# Building a nanobody interface around a leucine on a bacterial carrier domain

One leucine, set in a helix of a bacterial carrier domain-containing protein, lay at the centre of this binding site, with aromatic and aliphatic side chains of a nanobody gathered around it.

Target sequence: MANAAVLEELNKIFCEVFDDDQIRIFREMTAKDIAGWDSLNHINLIVAVEKRFDIKFTTREIMTYENVGQFADAVEEKLLKSGRTPDLIRR

Starting nanobody: QLQLVESGGGLVQAGGSLRLSCTASGSIDNAGWFRQGPGKEREFVAYITWDGDLIYYADSVKGRFTISRDNAKNTLYLQMNSLKSEDTAVYYCAALRVKKNPRDSVWGKGTRVTVSS

Backbone model:
Amino acid sequence: MANAAVLEELNKIFCEVFDDDQIRIFREMTAKDIAGWDSLNHINLIVAVEKRFDIKFTTREIMTYENVGQFADAVEEKLLKSGRTPDLIRR
Amino acid sequence: QLQLVESGGGLVQAGGSLRLSCTASGSIDNAGWFRQGPGKEREFVAYITWDGDLIYYADSVKGRFTISRDNAKNTLYLQMNSLKSEDTAVYYCAALRVKKNPRDSVWGKGTRVTVSS
Repeated sequence: MANAAVLEELNKIFCEVFDDDQIRIFREMTAKDIAGWDSLNHINLIVAVEKRFDIKFTTREIMTYENVGQFADAVEEKLLKSGRTPDLIRR
Repeated sequence: QLQLVESGGGLVQAGGSLRLSCTASGSIDNAGWFRQGPGKEREFVAYITWDGDLIYYADSVKGRFTISRDNAKNTLYLQMNSLKSEDTAVYYCAALRVKKNPRDSVWGKGTRVTVSS
């Protein structure tokens, strides 16, 4: 389960990508909960996450996640595999 | 209003090549190509950032398709080589508006590509 630091940083990215500082992500959240979350913005969101966390997703991975919780867990897993700790993302 | 117009589609034999263009009526931010085959859902094909520094492809097209852009012409391109029957689809261009709130995508009407065997 993704820790609070990952979720906090991910929430900032969501607010930036969708230009809505009122967004508060939650684990069960899906694309239908955010206006403007279409196929192009989905890719834009993934790219923003890759840049911020310095991680990579495959095309299959970006199509797999059912909700924000699964996505956040994948982000944390990739950070751990790269040898970085979540503390490196607190900026 | 920002408009996107795709061109370059047509009938081509398997193994052939086509180059699609997407001309925008103004400046565009991050952009991409999507496609919808007969009886299928629309799927991602390729994506490019506004400055071209980051490019992303669907696995099914890697090594065969190349996305590029010419910002002076507000134009996005898709070079499609080694075409297969599975590439038959309507191809759509999509782009984010520059400096808009909210940050909405704009979509073209599509251009049809048919790959014959």

Numbering is sequential along each chain and follows no antibody scheme. All structures and outcomes here were computed, so they are plausible predictions that have not been checked by experiment.

That leucine, target Leu40, was enclosed by binder Phe34, Tyr47, Ala94, Leu96 and Ser105. Nearby, the target offered hydrophobic Ile43 and Val47 alongside polar Asp38, Asn41 and Asn44. Each candidate made changes to the parent sequence, meaning the best binder up to that point.

## Leu96Asn/Asp104Ser

The thing to know about Leu96Asn/Asp104Ser is that it strengthened the predicted interaction. Binder Leu96 had rested against target Leu40 and Asn44, whereas the new asparagine hydrogen-bonded to target Asn41 and Asn44, plausibly a better match for that polar stretch of helix. Binder Asp104 had made no lasting contact, and serine only grazed target Gly36 and Asn41. Both changes were carried forward, their contributions unseparated.

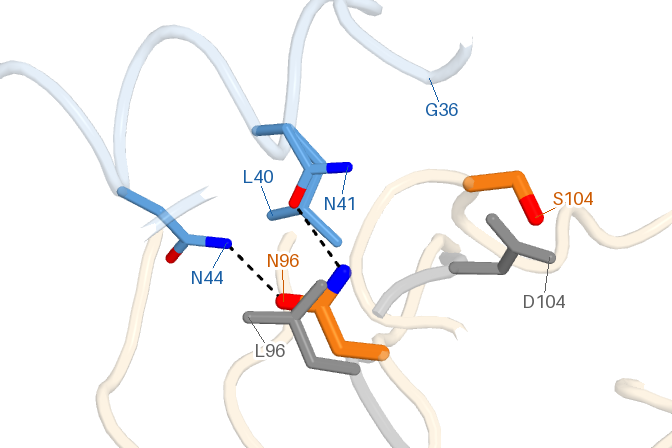
Leu96Asn/Asp104Ser beside target Gly36, Leu40, Asn41 and Asn44, with old side chains gray, new ones orange and target residues blue. Here and below, any dashes link polar atoms that lie close in one sampled model; some don't hold up in repeat predictions, and the text doesn't count them.

## Tyr47His/Ala95Trp

Against the parent sequence, Tyr47His/Ala95Trp was predicted to bind more weakly. Binder Tyr47 had covered target Leu40, Ile43 and Val47 while hydrogen-bonding to target Asn44. Histidine kept the bond but packed only against Ile43, suggesting that hydrophobic coverage mattered too. Binder Trp95, like the alanine before it, merely brushed target Leu40. Neither change was kept.

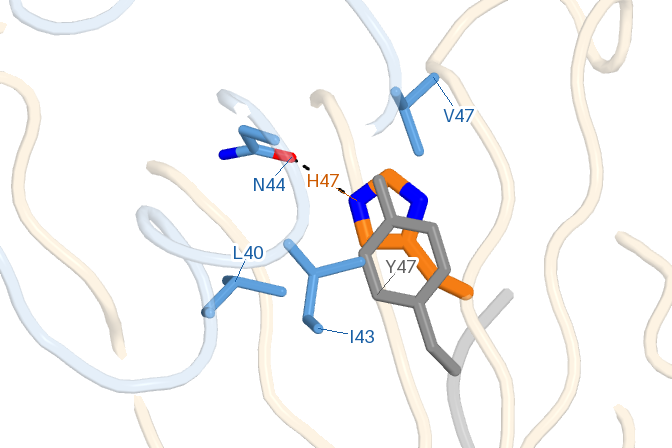
Tyr47His with target Leu40, Ile43, Asn44 and Val47.

## Leu54Thr/Arg103Ser

In the model, Leu54Thr/Arg103Ser appeared to leave the nanobody better at binding. Threonine preserved the leucine's contact with target Val47. Binder Ser103 gave up the arginine's salt bridge to target Asp20 and backbone bond to target Gly36, but kept its backbone bond to target Asn41 and settled against target Phe18. Binder Tyr56 also picked up a hydrogen bond to the backbone of target Phe57. A closer fit may have outweighed the lost charge pair, and this became the parent sequence.

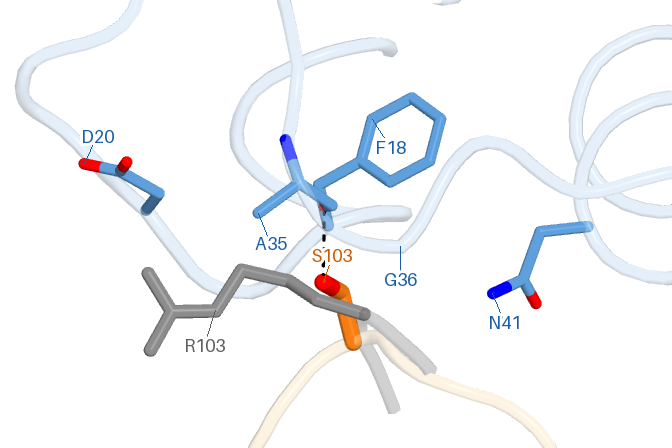
Arg103Ser with target Phe18, Asp20, Gly36 and Asn41.

## Ala31Tyr/Ser104Gly

For Ala31Tyr/Ser104Gly, the computed verdict was a loss. Both positions stayed at the fringe of the interface. Binder Ser105 gained a backbone bond to target Asp38, but binder Ser103 lost its hold on target Phe18 and Asn41. Glycine may have loosened the loop, although the bulky tyrosine could also have been responsible. The pair was dropped.

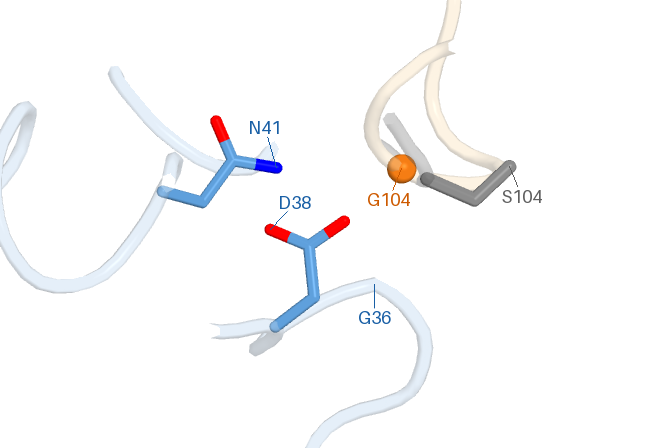
Ser104Gly with target Gly36, Asp38 and Asn41.

## Tyr47Leu/Ala95Met

When it came to Tyr47Leu/Ala95Met, predicted binding got much worse. Leucine retained only target Ile43 among the tyrosine's partners and had no hydroxyl to offer target Asn44, so hydrophobicity alone seemed insufficient. Binder Met95 remained marginal to target Leu40. Elsewhere, binder Trp107 gained contact with target Ser39, while binder Ser103 lost its bond to target Asn41. The parent sequence stood.

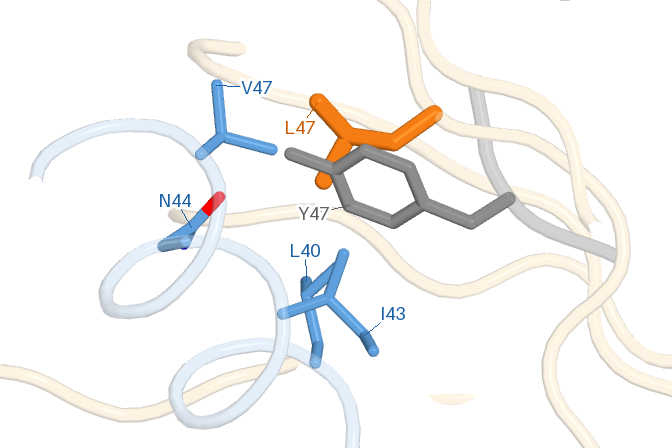
Tyr47Leu with target Leu40, Ile43, Asn44 and Val47.

## Ala31Phe/Ser103Leu

Ala31Phe/Ser103Leu likely made a far looser binder than the parent sequence, by the model's estimate. Where binder Ser103 had engaged target Phe18 and Asn41, leucine only skimmed them and their neighbours, perhaps because its branched side chain seated poorly. Binder Phe31 hardly reached target Leu40, which gained contact with binder Asn96 but lost binder Ala94. Both changes were discarded.

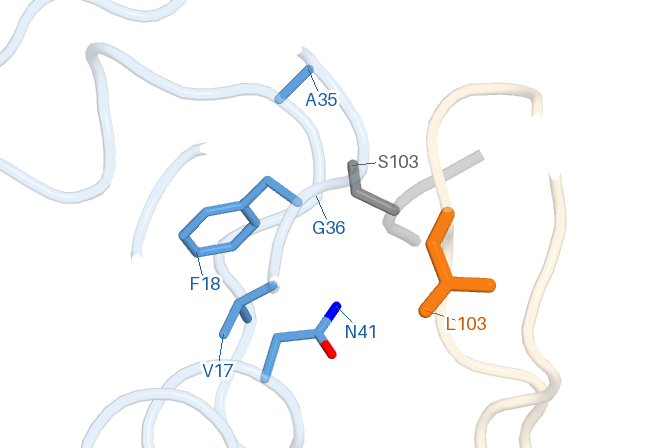
Ser103Leu with target Val17, Phe18, Gly36 and Asn41.

## Tyr56Asp/Ser105His

The main point about Tyr56Asp/Ser105His is that it greatly weakened the predicted interaction, and it was set aside. Binder Tyr56 had lain against target Val47, Glu50 and Ile62, hydrogen-bonding to Glu50 and the target's Phe57 backbone. Binder Ser105 had bonded to target Asp38 and touched target Leu40. An aspartate near Glu50 could be repelled, but the candidate could not be placed reliably on the target, so its contacts remained unknown.

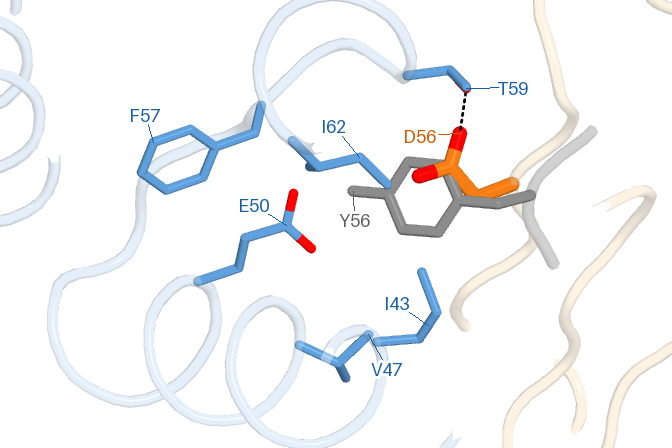
Tyr56Asp with target Val47, Glu50, Phe57 and Ile62.

## Thr54Gly/Ala95His

Compared with the parent sequence, Thr54Gly/Ala95His came out far weaker in the prediction. Glycine left nothing to meet target Val47, and binder His95 scarcely touched target Leu40. The losses spread further: binder Tyr56 released the backbone of target Phe57, and binder Ser103 released target Phe18 and Asn41. Either change might have shifted the nanobody's seating, and neither was retained.

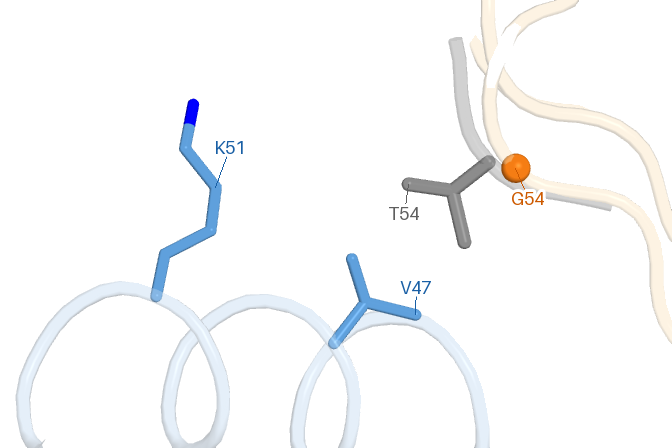
Thr54Gly with target Val47 and Lys51.

## Ala31Met/Thr54Met

As modelled, Ala31Met/Thr54Met left the nanobody much worse at binding, and it went no further. Binder Met54 still lay against target Val47, and binder Met31 grazed target Leu40 just as alanine had. These contacts did not explain the decline.

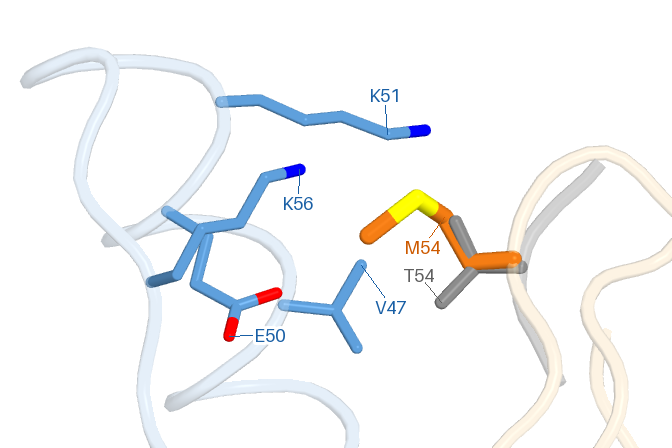
Thr54Met with target Val47, Glu50, Lys51 and Lys56.

## Tyr47Asp/Asn96Gln

The predicted verdict on Tyr47Asp/Asn96Gln was a heavy loss. Binder Asp47 contacted only target Ile43, and binder Gln96 bonded only to target Asn41. Target Asn44 thus lost its bonds to both positions, and to binder Asn30 as well, which probably hurt. Binder Phe44 and Tyr56 also lost contacts. Gains such as a bond from binder Thr54 to target Lys51 did not compensate, and the parent sequence stayed.

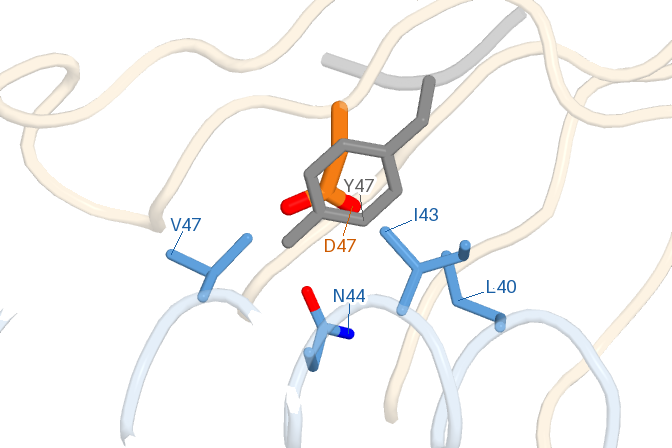
Tyr47Asp with target Leu40, Ile43, Asn44 and Val47.

## Ala31Ile/Tyr47Ile

With Ala31Ile/Tyr47Ile, computed binding fell sharply. Binder Ile47 covered target Leu40 and Ile43 but missed target Val47 and could not bond to target Asn44, while binder Ile31 made no stable contact. Binder Thr49 reached Val47 instead, yet binder Tyr56, Ala94 and Trp107 each lost an interaction. An aliphatic side chain again seemed a poor substitute for the tyrosine, and the pair was dropped.

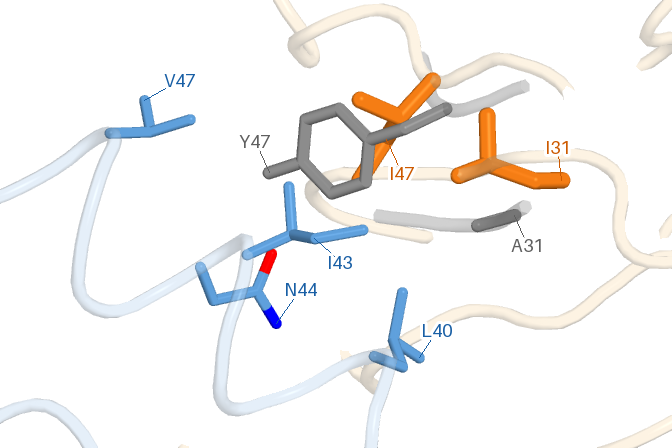
Ala31Ile/Tyr47Ile with target Leu40, Ile43, Asn44 and Val47.

## Tyr56Trp/Asn96Phe

Tyr56Trp/Asn96Phe was expected to make a much looser binder than the parent sequence. Tryptophan spread over target Ile43, Ile46, Val47 and Ile62, and phenylalanine over target Leu40, Asn41 and Asn44. However, the old hydrogen bonds to target Glu50, Phe57, Asn41 and Asn44 disappeared. Covering polar groups without satisfying them is costly, which may explain why larger rings did not help. Neither was kept.

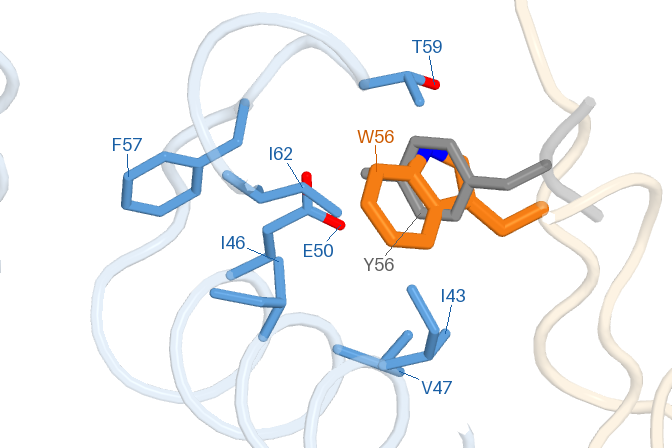
Tyr56Trp with target Ile43, Ile46, Val47, Glu50, Phe57 and Ile62.

## Ser103Ala/Ser105Asp

What mattered about Ser103Ala/Ser105Asp was that it weakened the modelled interaction. Alanine stayed against target Phe18 but lost the backbone bond to target Asn41. Aspartate still touched target Leu40, but put a negative charge beside target Asp38, where serine had supplied a hydrogen bond. Repulsion probably contributed, and the parent sequence was retained.

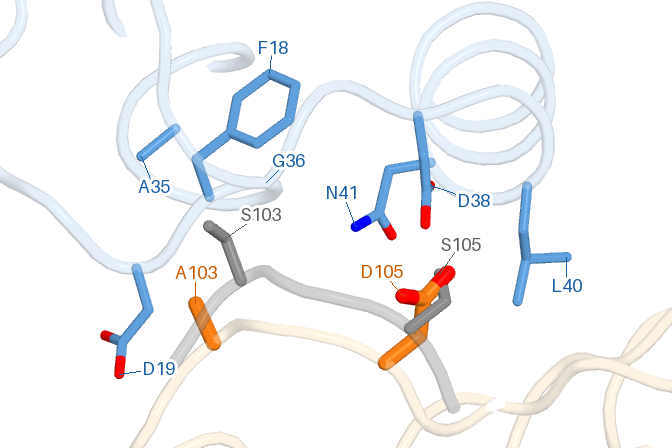
Ser103Ala/Ser105Asp with target Phe18, Asp38, Leu40 and Asn41.

## Ser103Arg/Ser105Leu

Set beside the parent sequence, Ser103Arg/Ser105Leu gave weaker predicted binding. The restored arginine kept the backbone bond to target Asn41 but lost target Phe18. Leucine leaned on target Asp38 and Leu40 without hydrogen-bonding, while binder Trp107 lost its own bond to Asp38 and binder Ala94 slipped off Leu40. Depriving that carboxylate of partners was a likely cost. The pair was not adopted.

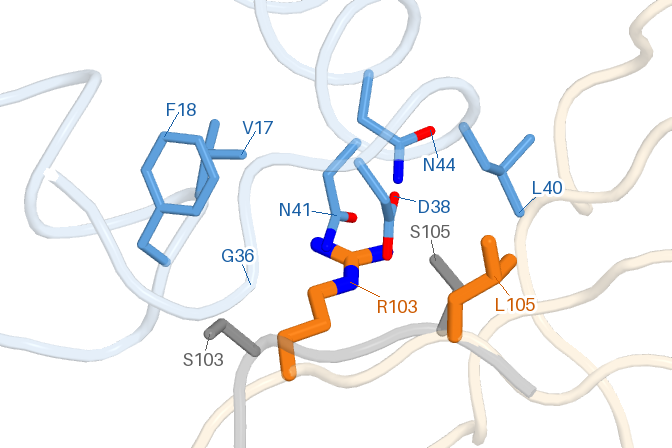
Ser103Arg/Ser105Leu with target Phe18, Asp38, Leu40 and Asn41.

## Lys100Leu/Ser104Lys

In the model, Lys100Leu/Ser104Lys appeared to leave binding about the same. Binder Lys100 had rested on target Asp19, and binder Ser104 had brushed target Gly36 and Asn41. Neither replacement held a contact, suggesting that these peripheral interactions contributed little. The parent sequence was left as it was.

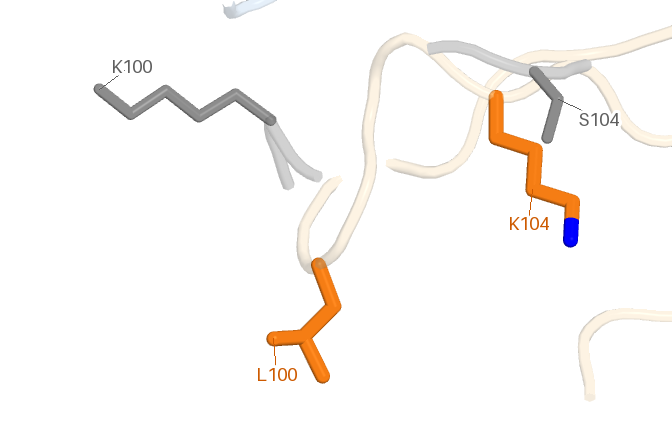
Lys100Leu/Ser104Lys, with the old binder laid onto the new pose and no target residue near enough to draw.

## Trp50Arg/Asn96Ser

For Trp50Arg/Asn96Ser, the computed verdict was a gain. Binder Ser96 kept the hydrogen bond to target Asn44 and gave up the one to target Asn41. Neither tryptophan nor arginine at binder position 50 consistently touched the target, but a salt bridge appeared between binder Asp53 and target Lys51. The benefit may therefore have been indirect, and it could not be assigned to either change alone. Both entered the parent sequence.

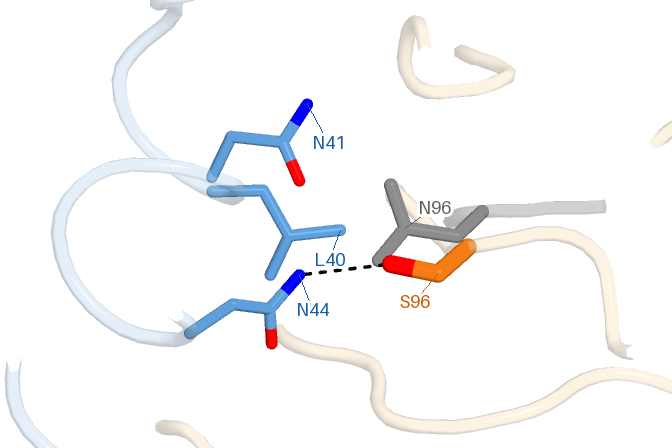
Asn96Ser with target Leu40, Asn41 and Asn44.

## Tyr47Glu/Ser96Gly

As for Tyr47Glu/Ser96Gly, predicted binding became far worse. Glutamate reached target Leu40 and Ile43 but not Val47, and glycine only grazed Leu40. Neither bonded to target Asn44, probably an important loss. Binder Phe44 and Tyr56 also came away from target Thr59, and Tyr56 from the target's Phe57 backbone. New contacts elsewhere did not make up the difference, and the changes were discarded.

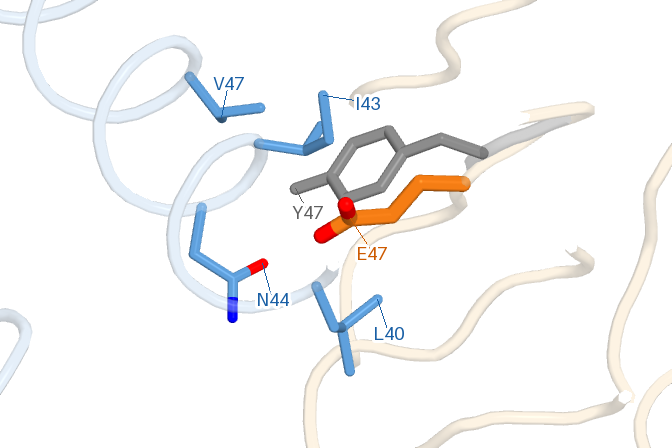
Tyr47Glu with target Leu40, Ile43, Asn44 and Val47.

## Ala31Glu/Ser105Arg

Ala31Glu/Ser105Arg was predicted to make a far looser binder than the parent sequence. Arginine might seem a natural partner for target Asp38, but it lay across target Asp38, Leu40 and Asn41 with neither a salt bridge nor the serine's hydrogen bond. Binder Ser103 lost its grip on target Phe18 and Asn41, possibly through crowding, while binder Glu31 stayed marginal to target Leu40. Neither change survived.

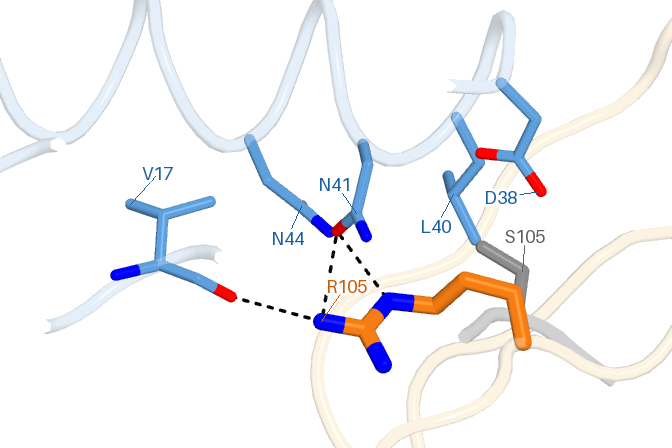
Ser105Arg with target Asp38, Leu40, Asn41 and Asn44.

## Asp29Arg/Arg97Asp

The thing to note about Asp29Arg/Arg97Asp is that it weakened the predicted interaction. Neither position had a persistent target contact before or after. Binder Asn101 gained a hydrogen bond and packing with target Asp19, while binder Asp59 lost a salt bridge to target Arg60. The charge swap presumably acted indirectly, by a route the contacts did not reveal, and it was not kept.

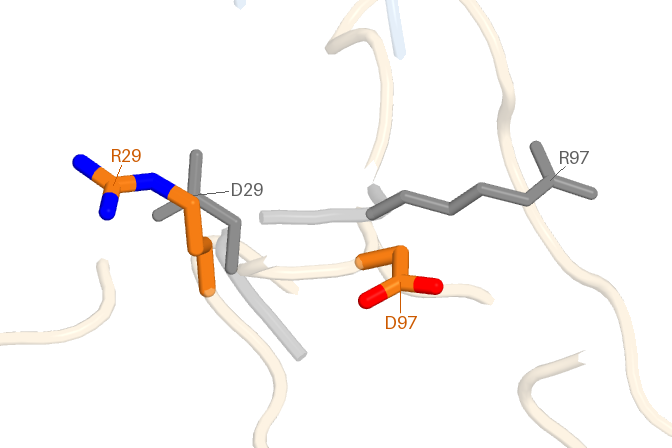
Asp29Arg/Arg97Asp, with no target residue near enough to draw.

## Leu54Thr/Trp50Arg/Leu96Ser/Arg103Ser/Asp104Ser together

The best design overall combined these changes. It was predicted to bind far better than the starting nanobody, and its interface was modelled with confidence.

Final nanobody: QLQLVESGGGLVQAGGSLRLSCTASGSIDNAGWFRQGPGKEREFVAYITRDGDTIYYADSVKGRFTISRDNAKNTLYLQMNSLKSEDTAVYYCAASRVKKNPSSSVWGKGTRVTVSS

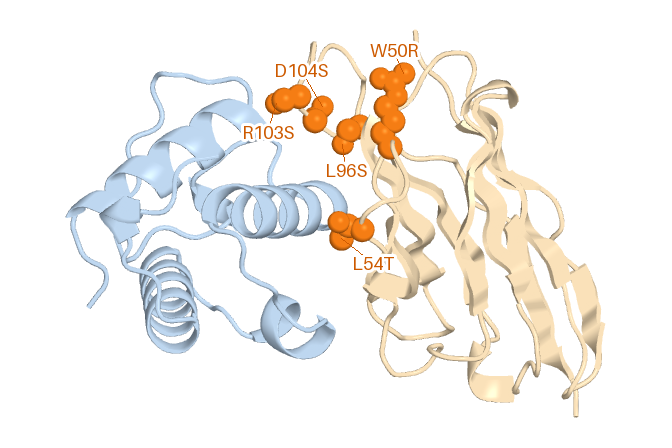
The whole final complex, with the target pale blue, the binder pale orange and side chains that differ from the start as orange spheres.

## What this target wanted from a binder

The predictions favored tyrosines at binder positions 47 and 56, each combining broad packing with hydrogen bonding. Tyr47 spanned target Leu40, Ile43 and Val47 and bonded to target Asn44, while Tyr56 bonded to target Glu50 and the Phe57 backbone. Binder Phe34, Phe44 and Ala94 supplied further packing, and binder Asp53 and Asp59 paired with target Lys51 and Arg60, although none of these binder positions was varied.

Around that core, the model preferred small polar side chains on the binder: serine or asparagine at 96 for target Asn44, serine at 103 for target Phe18 and Asn41, serine at 105 for target Asp38, and threonine at 54 against target Val47.

The predictions argued against replacing either tyrosine, putting bulk or charge at binder position 105, or introducing glycine at 54, 96 or 104. Every candidate that enlarged binder Ala31 or Ala95 also fared worse, with no firmer contact at those positions. Because changes always came in pairs, these preferences remained inferences, but together they favored covering the target's hydrophobic patch while keeping its polar neighbours hydrogen-bonded.